The target is an RNase H type-1 domain-containing protein.

Target sequence: MVTMLLDETSPHRPTAGICTDGAHSIKRGVSQYRGIDLKTGNELFNKELGNQTVNISEFLGVVAAIKYIIETGYSPKVIYTDSITAITWVNNKKTASQKRHSDLKRAEVFLKAMSSEVDTIEVRHWNTTEWGEIPADFGNK

Starting minibinder sequence: QSDEEDRELVREFFRLRQRLIELAIRYLDMPSDADKEEIEEYERKIAEVQAAYKEMRAAMAAAAQ

Here is the predicted structure of the unmutated complex.
């Protein structure tokens, strides 16, 4: 019997919010991040970074989504990432990266200065096992 | 009146916070030492307004006893 669980691996797949992803190209030696609006499928932002780790790219992608929400008033105030590290760093408003790049420092300054606004924004884990690849995934584009 | 004094402090808090939001966004996009210094200044100003509000509320509570 085929039911409303046609995709039984993702019965609660989110349909609203901003999903983010970060990636690193070994071939190009660069990193990038982007954000996708789950309501529309539209790309809200896409940025190429220098040679950064995947963890840094994923964190900066979530920070960019926070900035987007604050600047535009986007609703709902929910961000999805498949990076537990990015969630942890945003919640702490501090990174534990051994790489102390200026990009990380300025993101930390931003998060701390905006703590009241950031605390109203939920950063949730994207459950890839249940929901498939996060829509912002660079590999699927 | 005390209601108006409350509203004045709340308005000042939000005015300072709106400016801080603008500075923090600009700093994230285009970092500069001048903007970082101004962020720190506005953080201090906001803390001062919050402290003044807390003291005012405590004084009002004490006067009501």

All structures and changes in binding described here are computed predictions, not measurements.

## Variant 1

What do Ser32Asp and Glu43Arg do to the starting binder?

Prediction: They are expected to strengthen binding, and this variant becomes the incumbent, the design that further mutations build on. Ser32, in the binder's loop, has no steady partner, whereas Asp32 forms a salt bridge with target Arg106 and a hydrogen bond to Ser102, despite the like charge of nearby Asp103. The pose shifts, and position 43, in helix 2, goes from grazing target Ala113 to grazing Val109. The salt bridge plausibly helps, but neither mutation is tested alone.

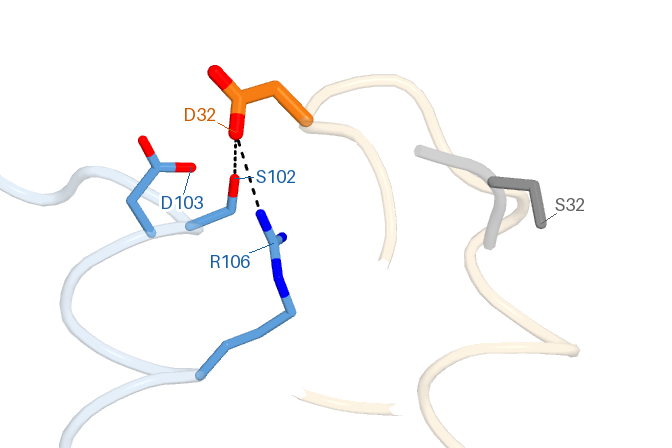
Ser32Asp, with the old binder laid onto the new pose, the old side chain gray, the new one orange, and target Ser102, Asp103 and Arg106 blue. Each close-up shows one of several predicted models, with close polar atoms joined by dashes; the text follows the consensus of the predictions, so the two can differ.

## Variant 2

How does the binder fare with Leu28Phe and Pro31Tyr?

Prediction: It ranks far lower, so the incumbent stays. In helix 1, Phe28 meets target Val63, Lys67, Ala107 and Phe110 as leucine does, and adds a backbone hydrogen bond to Arg106. Loop position 31 only brushes that arginine either way. The contacts do not explain the drop, though the ring may fit poorly or the loop may miss proline's rigidity.

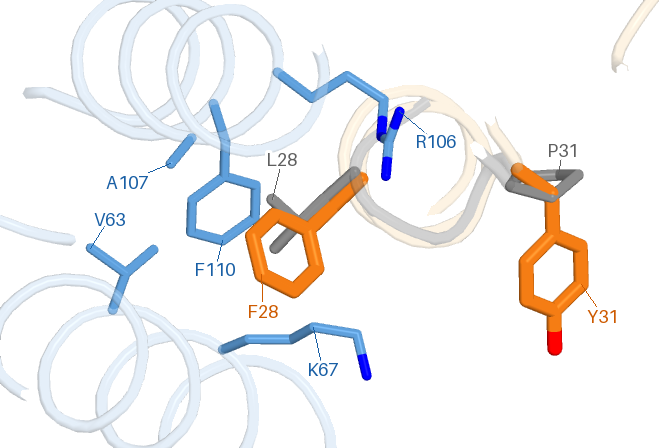
Leu28Phe and Pro31Tyr with target Val63, Lys67, Arg106, Ala107 and Phe110.

## Variant 3

What follows from Ala24Arg and Arg43Ile?

Prediction: Binding is predicted to be much weaker, and both are dropped. Binder Ala24, in helix 1, sits against target Phe110 and Met114, while binder Arg43 only grazes the target. The variant cannot be placed reliably, perhaps because a long, charged arginine does not fit alanine's hydrophobic spot.

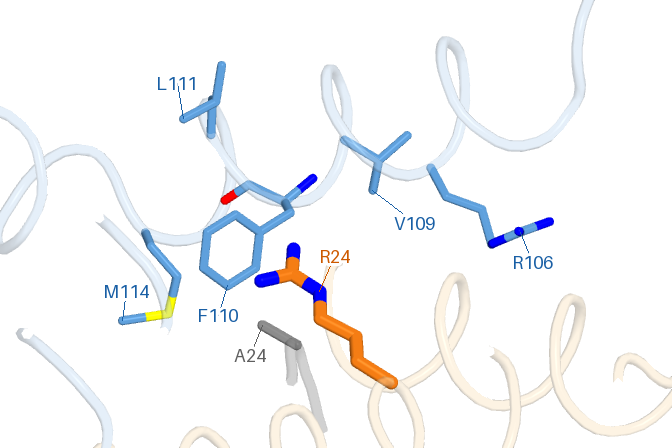
Ala24Arg laid onto the incumbent's pose, near target Arg106, Val109, Phe110 and Met114.

## Variant 4

Do Ala47Leu and Arg57Glu change the ranking?

Prediction: The variant ranks higher and becomes the incumbent. In helix 2, position 47 has no steady target contact before or after, and position 57 hydrogen-bonds to target Ser116 with either charge. Elsewhere, binder Tyr27 and Leu28 gain backbone hydrogen bonds to target Arg106, so the benefit may be indirect.

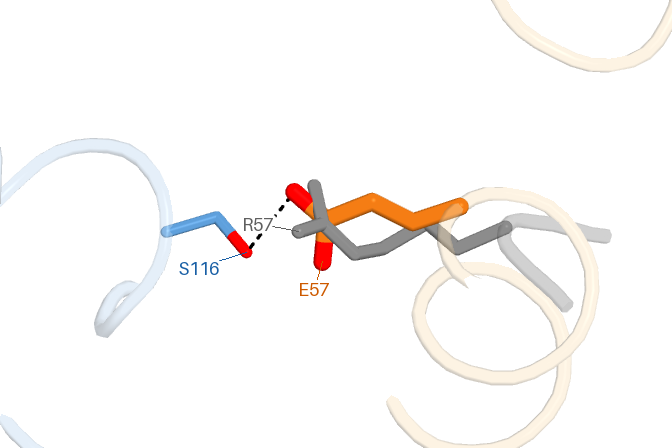
Arg57Glu beside target Ser116.

## Variant 5

What happens with Ile46Ala and Gln50Gly?

Prediction: The pair is predicted to be helpful and is carried forward. In helix 2, position 46 still skims target Ala113, while Gly50 gives up glutamine's packing against it. Binder Arg17, Leu20 and Leu28 gain packing against target Glu117, Ala113 and Arg106, respectively, although binder Leu28 loses its backbone hydrogen bond and Asp29 its packing against target Lys67. Smaller side chains may let helix 1 settle more snugly.

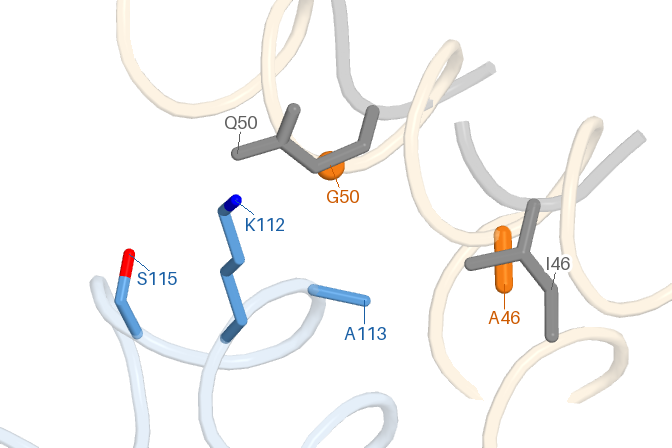
Gln50Gly and Ile46Ala with target Lys112, Ala113 and Ser115.

## Variant 6

How do Ala24Pro and Glu57Phe affect binding?

Prediction: They are expected to weaken it and are not kept. Pro24 retains alanine's partners and adds target Ala113, while Phe57 trades the hydrogen bond to target Ser116 for packing. Binder Leu20 loses its hold on target Ala113 and Met114. Proline lacks a backbone amide hydrogen and may distort helix 1.

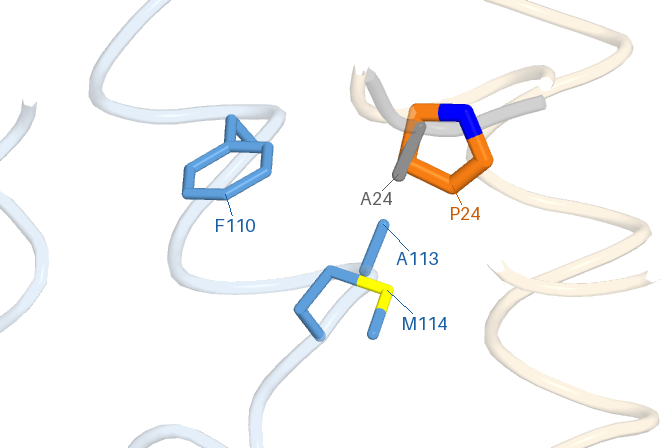
Ala24Pro against target Phe110, Ala113 and Met114.

## Variant 7

Where does a variant with Leu47Phe and Tyr53Trp rank?

Prediction: It ranks far below the incumbent. Binder Leu47 by now rests on target Val109 and Ala113, and phenylalanine also reaches Lys112. In the same helix, Trp53 keeps tyrosine's packing against target Ser116 and Glu117 but loses the hydrogen bond to Glu117. Binder Arg17 and Leu20 lose some packing too, suggesting that the larger rings disturb helix 1's fit.

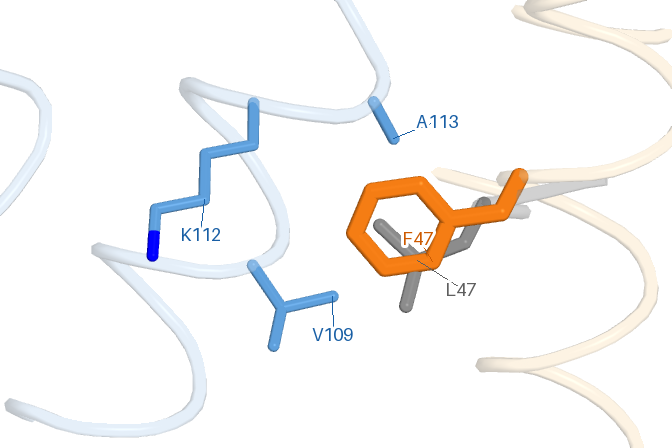
Leu47Phe with target Val109, Lys112 and Ala113.

## Variant 8

What is the effect of Ile21Thr and Glu57Val?

Prediction: They are predicted to be harmless but no improvement, so the incumbent stays. In helix 1, Ile21 leans on target Ile70, whereas threonine only grazes Ile70 and Met114. Val57 gives up the hydrogen bond to target Ser116. Neither original contact appears essential.

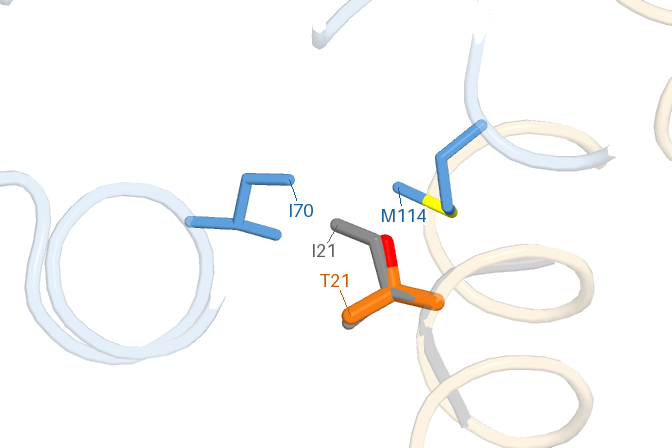
Ile21Thr near target Ile70 and Met114.

## Variant 9

What comes of Leu20Lys and Ile25Arg?

Prediction: This is expected to be a much weaker binder and is set aside. In helix 1, Lys20 loses leucine's packing against target Ala113 but forms a salt bridge with Glu117. Arg25 keeps isoleucine's contacts with target Lys67 and Glu71 and adds a salt bridge to the latter. Binder Tyr53 loses its hydrogen bond to target Glu117. The new ion pairs may not repay the cost of partly burying charges.

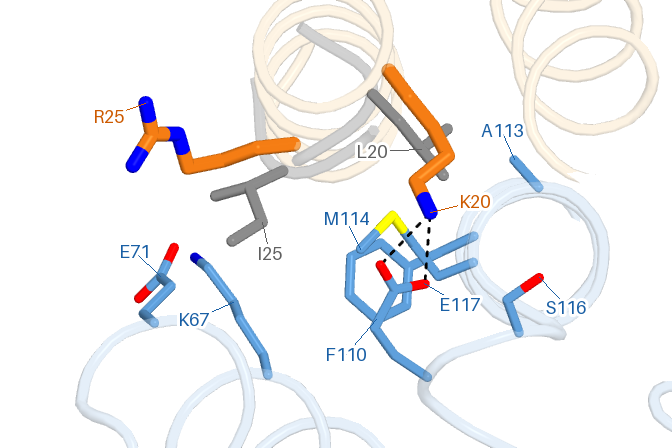
Ile25Arg and Leu20Lys with target Lys67, Glu71, Ala113, Met114 and Glu117.

## Variant 10

Do Pro31Lys and Glu57Met make a difference?

Prediction: Computed binding is about the same, and neither is adopted. The incumbent's Pro31 has a backbone hydrogen bond to target Arg106, which lysine only brushes. Met57 likewise loses the hydrogen bond to target Ser116. Binder Asp32 no longer sits close to target Asp103, and less repulsion may offset these losses.

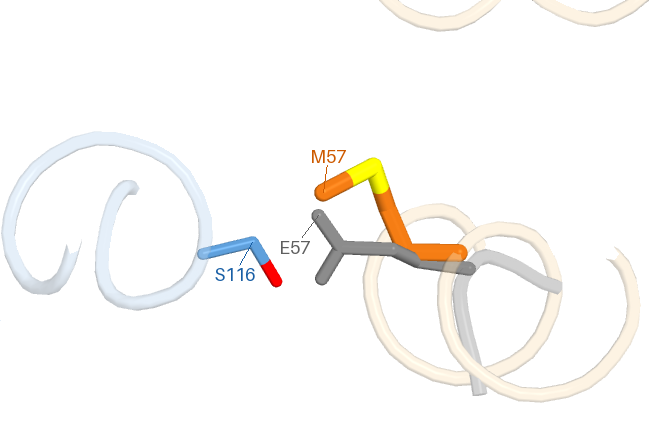
Glu57Met beside target Ser116.

## Variant 11

How does the design respond to Ile25Glu and Ala46Tyr?

Prediction: It ranks far lower, and the incumbent stands. With no reliable pose, the reasons are conjecture. Glu25 would put a negative charge where isoleucine lies against target Glu71, and Tyr46 would put a large ring where alanine skims target Ala113.

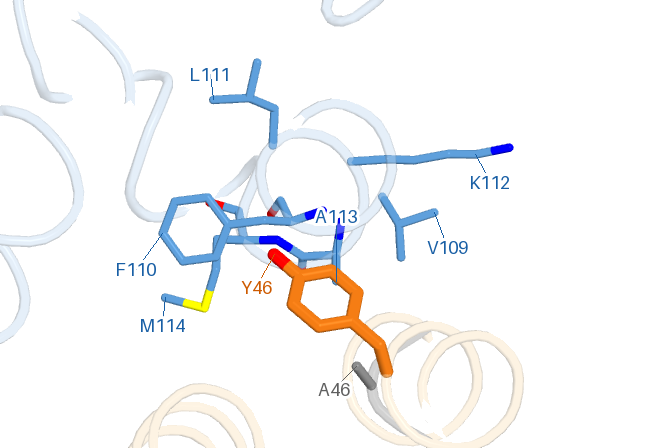
Ala46Tyr laid onto the incumbent's pose, near target Val109, Phe110, Lys112 and Ala113.

## Variant 12

What do Ala24Trp and Met30Leu bring?

Prediction: They are predicted to weaken binding greatly and are discarded. Trp24 adds target Val109 and Ala113 to alanine's partners, but binder Leu20 loses its packing against target Ala113 and Met114. Loop position 30 keeps its backbone hydrogen bond to target Arg106. The bulky indole may wedge its neighbor away from the surface.

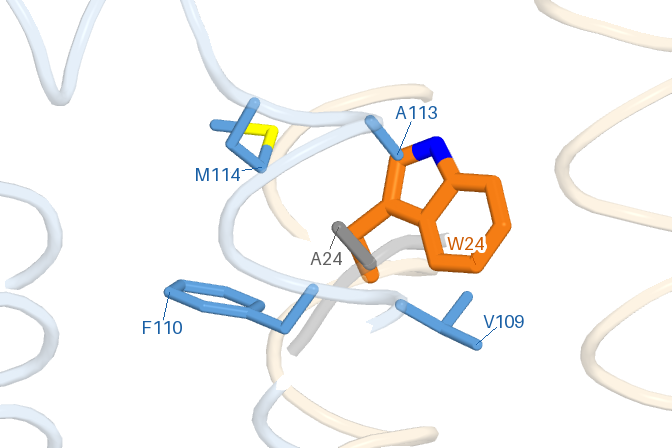
Ala24Trp against target Val109, Phe110, Ala113 and Met114.

## Variant 13

What if the binder carries Arg17Leu and Leu28Ile?

Prediction: Expected binding is far weaker, so neither is retained. The variant has no dependable pose. Leu17, in helix 1, cannot make arginine's salt bridge with target Glu117. Isoleucine branches nearer the backbone than leucine and may fit poorly among target Val63, Lys67, Ala107 and Phe110.

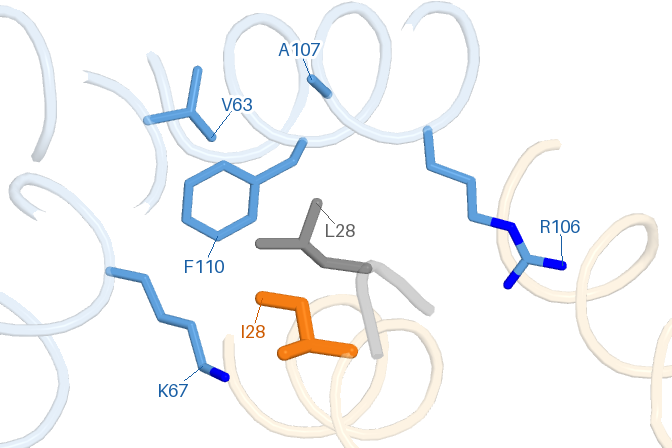
Leu28Ile laid onto the incumbent's pose, with target Val63, Lys67, Arg106, Ala107 and Phe110.

## Variant 14

How do Leu20Phe and Lys54Phe fare?

Prediction: The pair is predicted to be very harmful and is left behind. Phe20 meets target Ala113 and Met114 as leucine does, and position 54, in helix 2, makes only glancing contact either way. Binder Arg17, Leu28 and Arg43 each lose packing, which suggests that added bulk unsettles the wider interface.

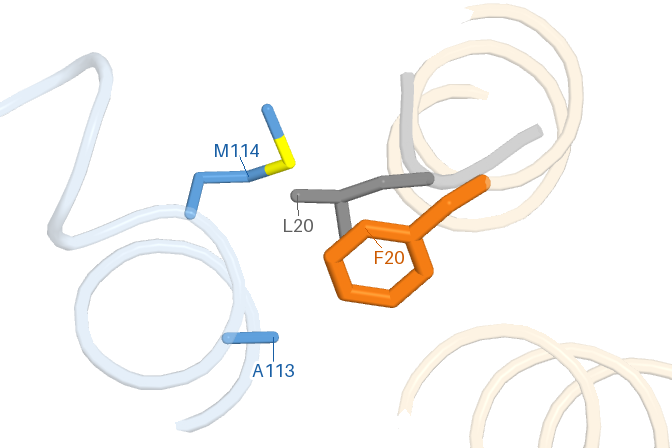
Leu20Phe against target Ala113 and Met114.

## Variant 15

What results from Ala24Glu and Tyr27Trp?

Prediction: The variant ranks much lower and does not replace the incumbent. Its placement is uncertain. Glu24 would press a charge against hydrophobic target Phe110 and Met114. Trp27 might also disrupt tyrosine's fit against target Arg106 and Val109, near the end of the binder's first helix.

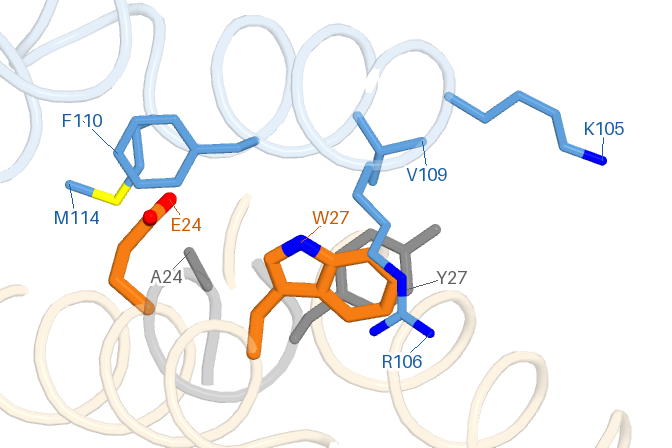
Tyr27Trp and Ala24Glu laid onto the incumbent's pose, near target Arg106, Val109, Phe110 and Met114.

## Variant 16

Is binding altered by Ile21Glu and Asp32Glu?

Prediction: It is predicted to weaken sharply, and both are dropped. Glu21 still lies against target Ile70, placing a charge on a hydrophobic partner. Glu32 loses aspartate's salt bridge to target Arg106 and hydrogen bond to Ser102. Since the charge at 32 is unchanged, side-chain length may matter there.

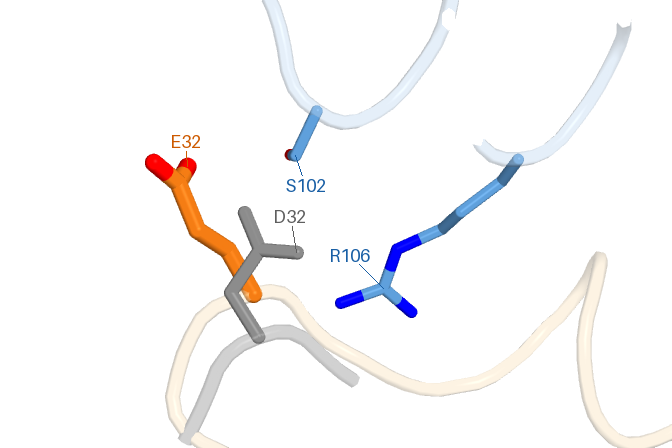
Asp32Glu with target Ser102 and Arg106.

## Variant 17

Where do Ile39Gln and Arg43Lys leave the design?

Prediction: It ranks about level with the incumbent, which stays. In helix 2, position 39 only grazes target Arg106 in either form. Binder Arg43 by now rests against target Val109, and the similarly long, positive lysine does too. Helix 1 loses some contacts with target Arg106 and Glu117 at no evident cost.

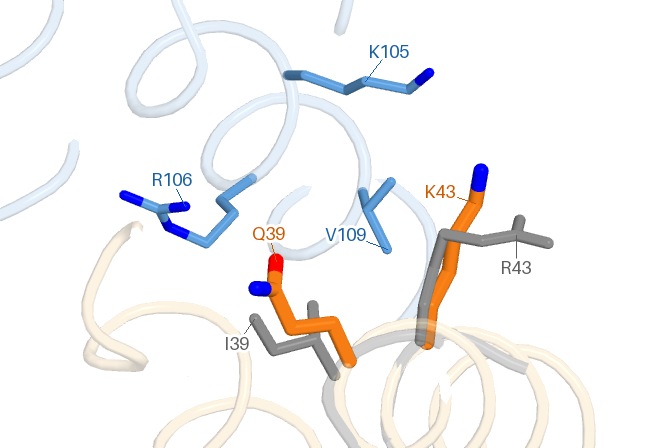
Arg43Lys and Ile39Gln with target Lys105, Arg106 and Val109.

## Variant 18

What is expected of Ile21Val and Asp29Val?

Prediction: They are expected to make a far weaker binder and are not kept. No trustworthy pose emerges. Val21 shortens the side chain facing target Ile70, and Val29, at the end of helix 1, cannot form aspartate's salt bridge with target Lys67. The earlier tolerance of Thr21 points toward position 29, without isolating it.

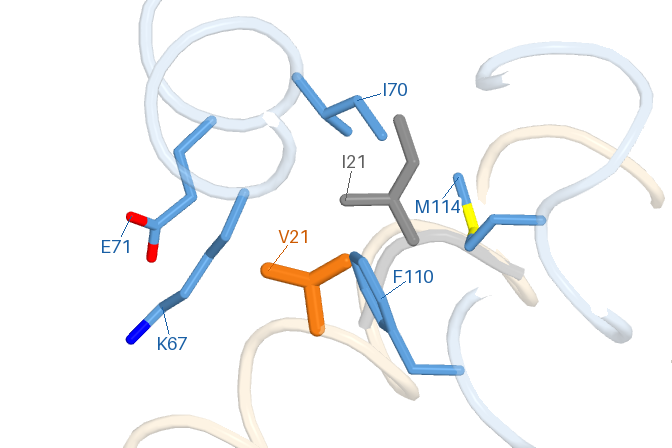
Ile21Val laid onto the incumbent's pose, near target Lys67, Ile70, Glu71 and Met114.

## Variant 19

How does a variant with Val10Leu and Lys54Arg compare?

Prediction: Modelled binding is essentially unchanged, and the incumbent remains. Position 10, in helix 1, has no steady target contact either way. Lys54 only skims the target, whereas Arg54 hydrogen-bonds to target Ser115 and the backbone of Lys112 and Ala113. These bonds may do little more than replace bonds to water.

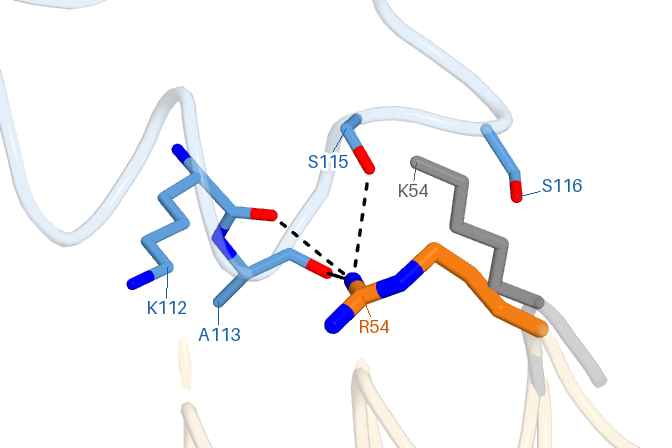
Lys54Arg with target Lys112, Ala113, Ser115 and Ser116.

## Which design is best overall?

Variant 5 ranks far higher than the start and has a confidently predicted interface. It carries Ser32Asp, Glu43Arg, Ile46Ala, Ala47Leu, Gln50Gly and Arg57Glu.

Final sequence: QSDEEDRELVREFFRLRQRLIELAIRYLDMPDDADKEEIEEYRRKALEVGAAYKEMEAAMAAAAQ

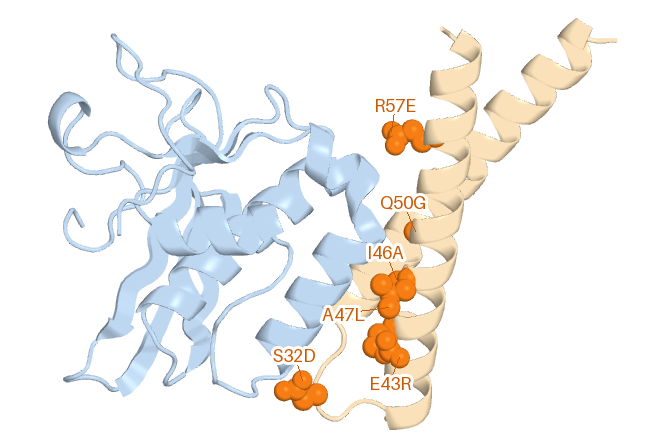
The final complex, with the target pale blue, the binder pale orange and side chains that differ from the start as orange spheres.

## What does this target want from a binder?

Because the mutations come in pairs, preferences at single positions are inferences. The predictions favor a closely fitted hydrophobic face on helix 1: Leu20 against target Ala113 and Met114, a small Ala24 against target Phe110 and Met114, Ile25 along target Lys67 and Glu71, Tyr27 on target Arg106 and Val109, and Leu28 among target Val63, Ala107 and Phe110.

Around that face they favor complementary charges, with binder Arg17, Asp29 and Asp32 pairing with target Glu117, Lys67 and Arg106, respectively. On helix 2 they favor small residues at 46 and 50, leucine at 47, and a Tyr53 that hydrogen-bonds to target Glu117. Binder positions 10, 21, 31, 39, 43, 54 and 57 each tolerate at least one alternative.

The predictions disfavor charge or extra bulk in the hydrophobic face, proline at 24, and loss of the surrounding salt bridges. An added contact is no guarantee of stronger predicted binding, especially when neighboring residues lose their packing.